Biochemist: The target is a GNAT family acetyltransferase from Bacillota, possibly just one domain: MKILKIKALDQETENKLLVIWESSVRATHNFLSDPEINNIKKYVPHALRRVSHLIVAYDENEPVAFMGINDRKLEMLFVDANQRGNGIGKALITYGIHNLDINELAVNEQNPGARGFMNIWDLKQ

The starting binder is a nanobody, numbered sequentially along its chain: QVQLVESGGGLVRPGGSLRLSCAASGSIGGFDEMGWYRQAPGKQRELVARISIGGSTGYADSVKGRFTISRDNAKNAVYLQMNSLKPEDTAVYYCNAENLVLSGAEYWGQGTQVTVSS

In silico complex, binder last:
Amino acid sequence: MKILKIKALDQETENKLLVIWESSVRATHNFLSDPEINNIKKYVPHALRRVSHLIVAYDENEPVAFMGINDRKLEMLFVDANQRGNGIGKALITYGIHNLDINELAVNEQNPGARGFMNIWDLKQ
Amino acid sequence: QVQLVESGGGLVRPGGSLRLSCAASGSIGGFDEMGWYRQAPGKQRELVARISIGGSTGYADSVKGRFTISRDNAKNAVYLQMNSLKPEDTAVYYCNAENLVLSGAEYWGQGTQVTVSS
Repeated sequence: MKILKIKALDQETENKLLVIWESSVRATHNFLSDPEINNIKKYVPHALRRVSHLIVAYDENEPVAFMGINDRKLEMLFVDANQRGNGIGKALITYGIHNLDINELAVNEQNPGARGFMNIWDLKQ
Repeated sequence: QVQLVESGGGLVRPGGSLRLSCAASGSIGGFDEMGWYRQAPGKQRELVARISIGGSTGYADSVKGRFTISRDNAKNAVYLQMNSLKPEDTAVYYCNAENLVLSGAEYWGQGTQVTVSS
């Protein structure tokens, strides 16, 4: 598995990251309808282009996960549903800590009374 | 700086009703999903109900037919109408909101106590 920072997001890479985003969302939010997912998906390219650091994990040269970082804060973390439980999310976070000095890992930690709920992509794990 | 504030909890007799409200203050845009979870003493927090920005709903089997979730997108608010309450519904109820484009943008309230007792 290889972890690389994207310097310039081209359309082919963006499309592959959208597939990862959709795979992750469908696996974790199975009551959403196709029209609802497609409507949310329209905003993902803008978010991908806005992050100051876009980091992609590859398996055999195919993107399988990505994270987006702004100002040392992790804003996006998505792993392909078929790759869940393989430690890819942890590997991306570890890369961000060591190479991008991220210091704000989990939005969930901003609500301390709600600790105890974690999906696979919660940042504190 | 998003804060979720729950209200409407309390003590109620079996068969009674309560309406929980949760409003988000601050904004990073709308939330794709909002919902309610609950945690009884000594138990894990469990999903009660979720509602998408488009109005699709999901319910735990234990509350189907008795609880109704709704939301007001203009106010970033979510509501839970709880009817036919049972002692086993006793728990702290937590509001939750999530943006699905920003995977780390999930927020929780501090919780409101619901007690169903004779």

How does it sit?

Structural biologist: CDR1 and CDR2 face the target's His29, Phe31, Glu36 and Ile40. CDR3 reaches helical residues including Trp21, Tyr43 and Val44, and the strand from Glu75 to Phe78. All structures here are modeled, so every binding effect is a prediction, not a measurement.

Biochemist: Would R50D, in CDR2, be a gain or a loss for binding?

Structural biologist: A large predicted loss. Arg50 rests against the target's Phe31, whereas with aspartate no reliable binding arrangement emerges. Arginine's reach or positive charge may be needed beside that ring.

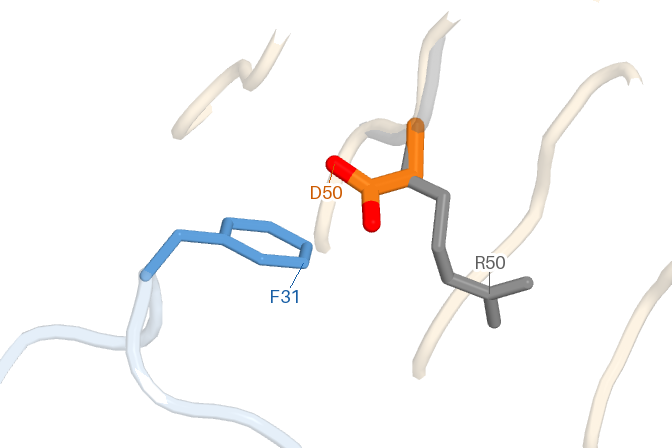
R50D overlaid on the earlier pose near Phe31, with the old side chain gray, the new one orange and target residues blue. Dashes in these pictures mark polar contacts in a single prediction; the text goes by what most predictions agree on, which may be fewer bonds.

Biochemist: Can G104F, in CDR3, be regarded as beneficial?

Structural biologist: Yes, it is predicted to help, and it is carried forward. Gly104 only grazes the target. Phe104 lies against the target's Leu74, Glu75, Gln110 and Ile120 and pairs backbones with Glu75. Replacing flexible glycine may steady the loop along that strand.

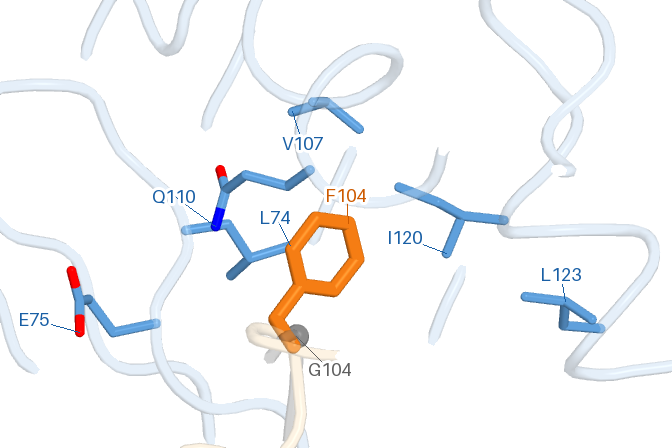
G104F with the target's Leu74, Glu75, Gln110 and Ile120.

Biochemist: Is V101F, also in CDR3, worth making?

Structural biologist: Probably not; binding is predicted to fall sharply. Val101 nestles against the target's helical Tyr43 and Val44, and the mutant cannot be placed with confidence. The ring is probably too bulky there.

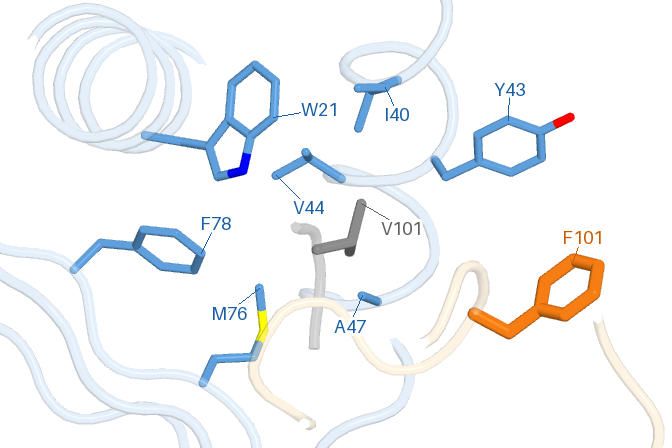
V101F overlaid on the earlier pose, near the target's Tyr43 and Val44.

Biochemist: Does L100I, next door, leave binding intact?

Structural biologist: No, it severely impairs modeled binding. Ile100 keeps leucine's backbone hydrogen bond to the target's Trp21 and its contacts with His29 and Ile40, even adding Val25. But the binder shifts, losing contacts with Phe78 and Gln110. Branching nearer the backbone may fit poorly.

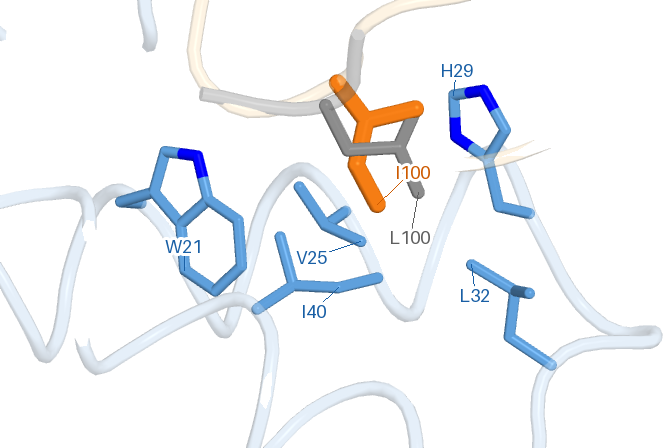
L100I with the target's Trp21, Val25, His29 and Ile40.

Biochemist: Which way does S103I, in CDR3, shift affinity?

Structural biologist: Downward, by prediction. Ser103 hydrogen-bonds to the backbone of the target's Leu77 and touches Phe78. Isoleucine loses both, leaning on Met76 and Leu77 instead, though backbone pairing with Glu75 survives. This strand seems to prefer a polar partner.

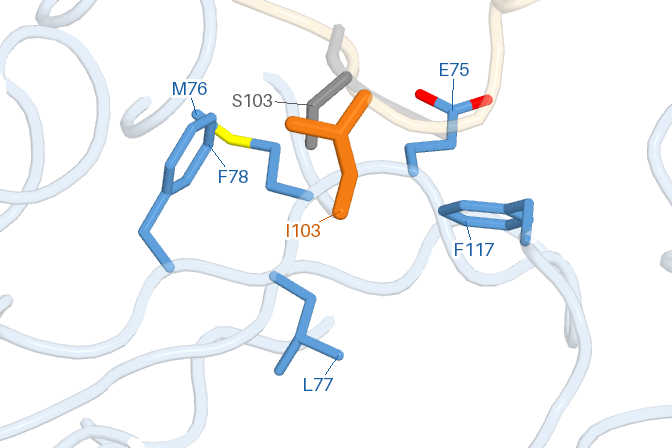
S103I with the target's Glu75, Met76, Leu77 and Phe78.

Biochemist: Is G58D, in CDR2, a gain or a loss?

Structural biologist: A predicted gain, so it joins G104F. Glycine hardly reaches the target's Phe31, while aspartate sits against it. The binder's Arg50 also gains a hydrogen bond to the target's Thr28 backbone, although Ser103 loses its bond to Leu77. Perhaps the aspartate helps orient the arginine.

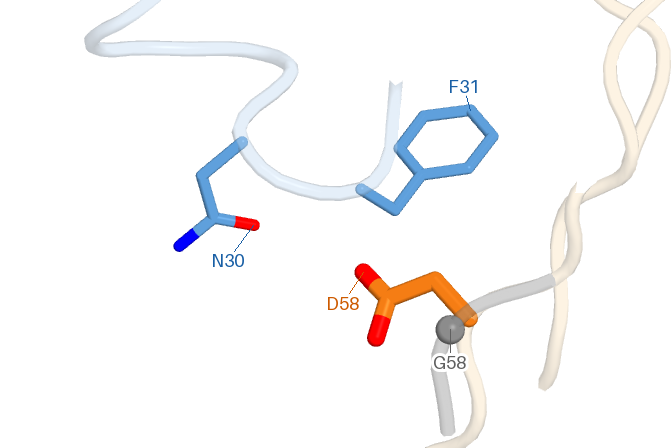
G58D with the target's Asn30 and Phe31.

Biochemist: Does S52W, in the same loop, benefit engagement of the target?

Structural biologist: No, it is predicted to be very detrimental. Ser52 touches the target's Phe31 and hydrogen-bonds to Glu36. With tryptophan, the complex has no trustworthy arrangement, which suggests too little room.

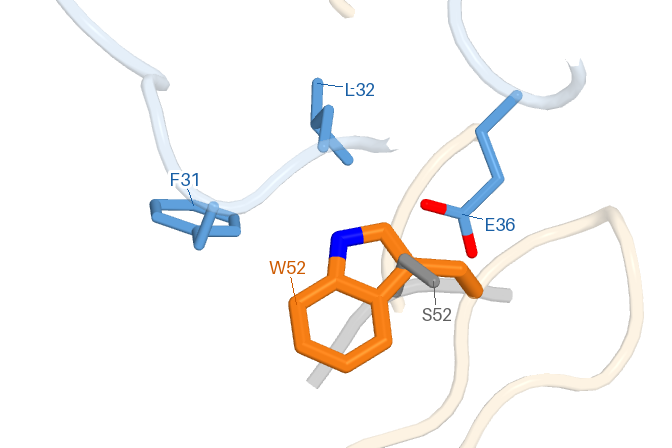
S52W with the target's Phe31, Leu32 and Glu36.

Biochemist: What about R50F? Is that worthwhile?

Structural biologist: Probably not; a steep drop in binding is expected. Phenylalanine still meets the target's Phe31, but cannot supply arginine's hydrogen bond to the Thr28 backbone, and the binder moves. As with aspartate, the likely problem is losing a long, positively charged donor.

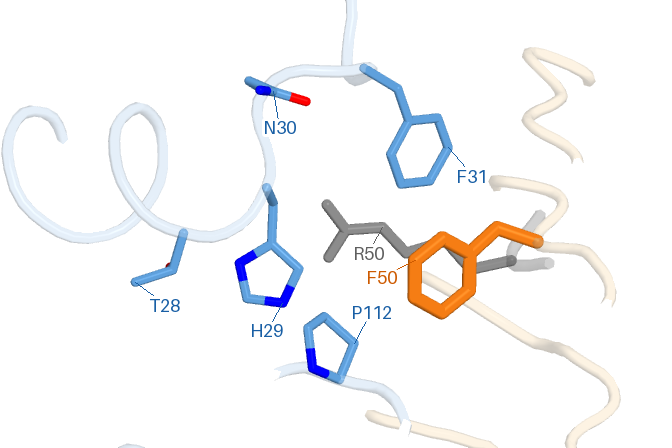
R50F with the target's Thr28, His29 and Phe31.

Biochemist: Does binding survive S103N?

Structural biologist: Yes, it is predicted to improve, and the edit stays. Asn103 keeps serine's contact with the target's Phe78, restores the hydrogen bond to Leu77's backbone, and bonds through its own backbone to Glu75 and Lys124. Unlike isoleucine, an amide can satisfy exposed backbone groups, which may explain the difference.

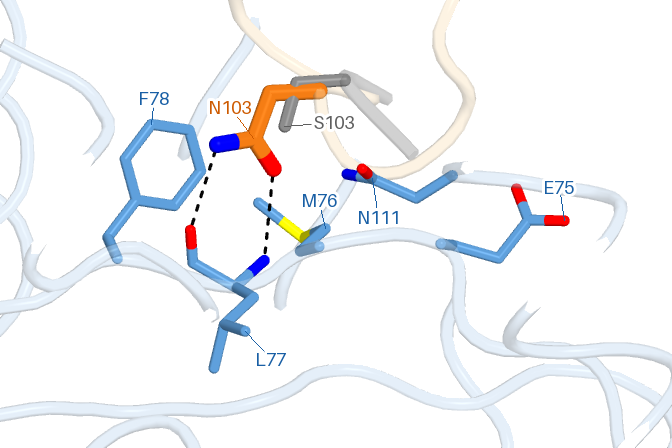
S103N with the target's Glu75, Leu77 and Phe78.

Biochemist: In which direction does E33I, in CDR1, move affinity?

Structural biologist: Upward, in the model, making this the best design so far. Glu33 hydrogen-bonds to the target's His29 and touches Phe31. Isoleucine gives up that bond but fits against His29, Phe31 and Leu32. This largely hydrophobic loop plausibly suits a nonpolar neighbor better than a charged one.

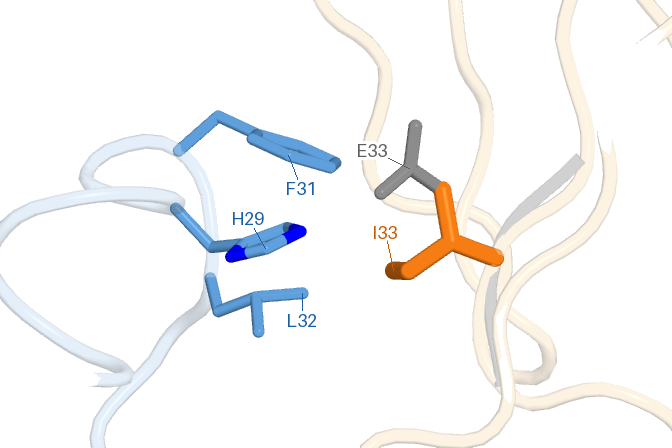
E33I with the target's His29, Phe31 and Leu32.

Biochemist: Would T57W, in CDR2, bring a gain or a loss?

Structural biologist: Neither, by prediction, so threonine stays. Both residues merely brush the target's Phe31, so the extra bulk apparently finds nothing to grip.

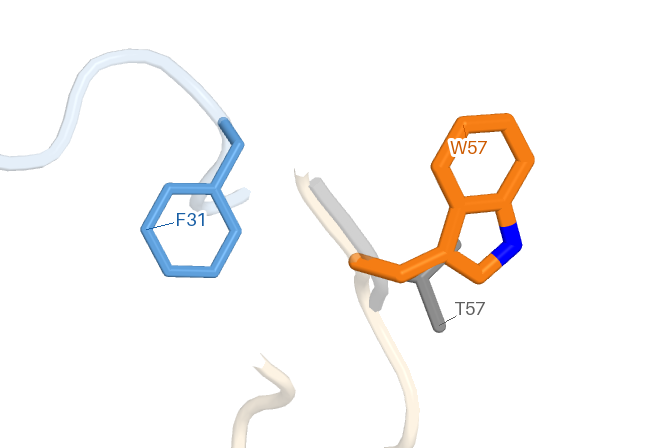
T57W beside the target's Phe31.

Biochemist: Can E106Q, in CDR3, be counted as beneficial?

Structural biologist: No, it is predicted to be inconsequential and is not kept. Both residues pair backbones with the target's Gln110 and touch Asn111. Glutamine trades a hydrogen bond to Gly113's backbone for one to Asn111, seemingly an even exchange.

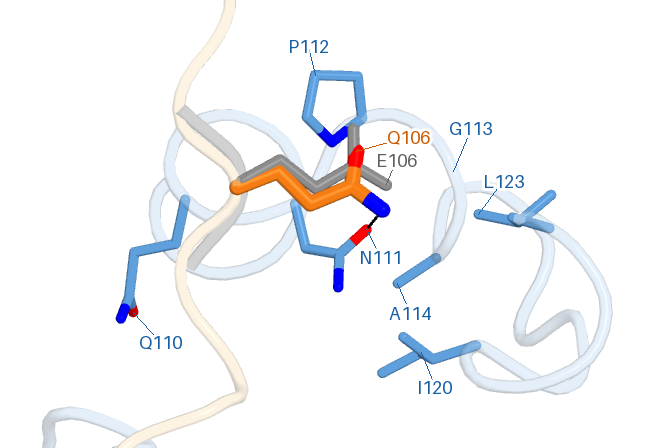
E106Q with the target's Gln110, Asn111 and Gly113.

Biochemist: And is F104A worth it?

Structural biologist: Not for binding; little change is expected, and phenylalanine stays. By now Phe104 also contacts the target's Leu77, Ile93, Val107 and Asn111. Alanine retains only Leu74 and Glu75, including the backbone pairing, while the binder shifts and its Glu106 loses its contacts. The contacts don't explain so mild an outcome, but the ring appears dispensable in this design.

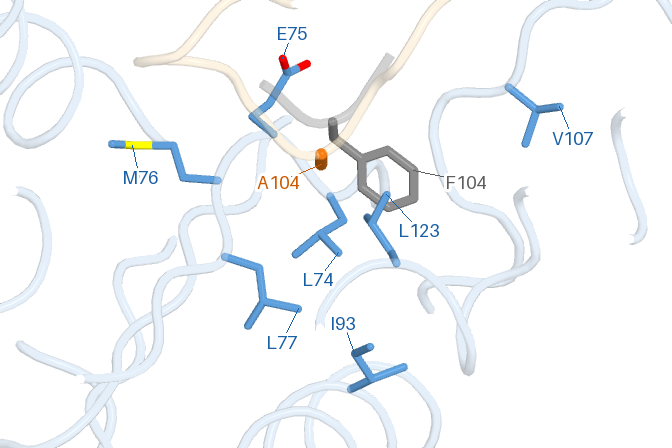
F104A with the target's Leu74, Glu75, Leu77, Ile93 and Val107.

Biochemist: Does V101Y preserve binding?

Structural biologist: No, predicted binding suffers badly. Like valine, tyrosine touches the target's Tyr43 and Val44, but the binder is displaced and its Phe104 leaves Ile93, Val107 and Gln110. Together with V101F, this suggests that an aromatic ring is too large here.

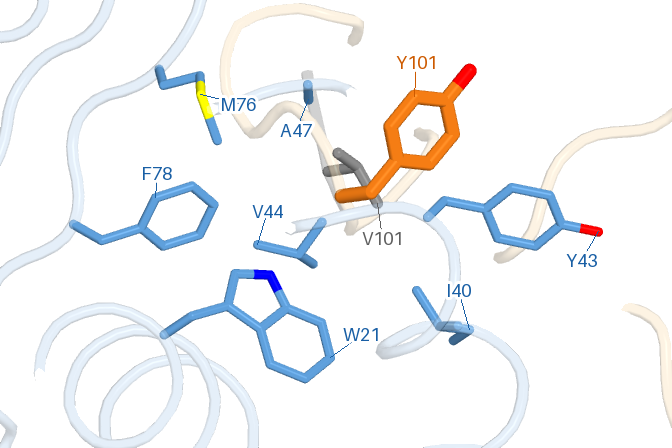
V101Y with the target's Tyr43 and Val44.

Biochemist: Which way does S52G push affinity?

Structural biologist: Neither way; modeled affinity is about the same, so serine remains. Its hydrogen bond to the target's Glu36 disappears, but the backbones of the binder's Gly54, Gly55 and Ser56 bond to Glu36 instead, probably compensating. Given S52W, smallness seems to matter more than the hydroxyl.

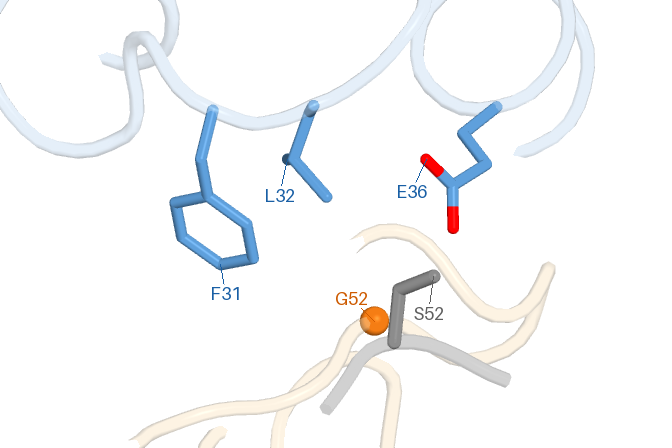
S52G with the target's Phe31, Leu32 and Glu36.

Biochemist: Which design comes out best overall?

Structural biologist: The one combining E33I, G58D, S103N and G104F, which has a confidently modeled interface and is predicted to bind far better than the start: QVQLVESGGGLVRPGGSLRLSCAASGSIGGFDIMGWYRQAPGKQRELVARISIGGSTDYADSVKGRFTISRDNAKNAVYLQMNSLKPEDTAVYYCNAENLVLNFAEYWGQGTQVTVSS

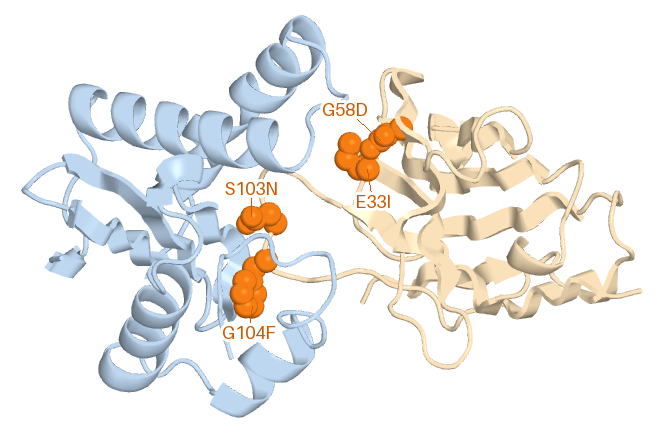
The whole final complex, with the target pale blue, the binder pale orange and side chains that differ from the start as orange spheres.

Biochemist: So what does this target want from a binder?

Structural biologist: Around the target's loop from His29 to Leu32, the predictions favor hydrophobic isoleucine at binder position 33, arginine at 50 and aspartate at 58. They favor a small residue at 52, leaving room for hydrogen bonds to the target's Glu36.

In CDR3, they favor leucine at 100 and compact valine at 101 against the target's helices. Along its strand, they favor polar asparagine at 103 and backbone pairing with Glu75 at 104, where phenylalanine beats glycine but alanine does about as well in the later design. The edits at 57 and 106 make little predicted difference.

The models argue against aspartate or phenylalanine at 50, tryptophan at 52, aromatic rings at 101, and isoleucine at 100 or 103.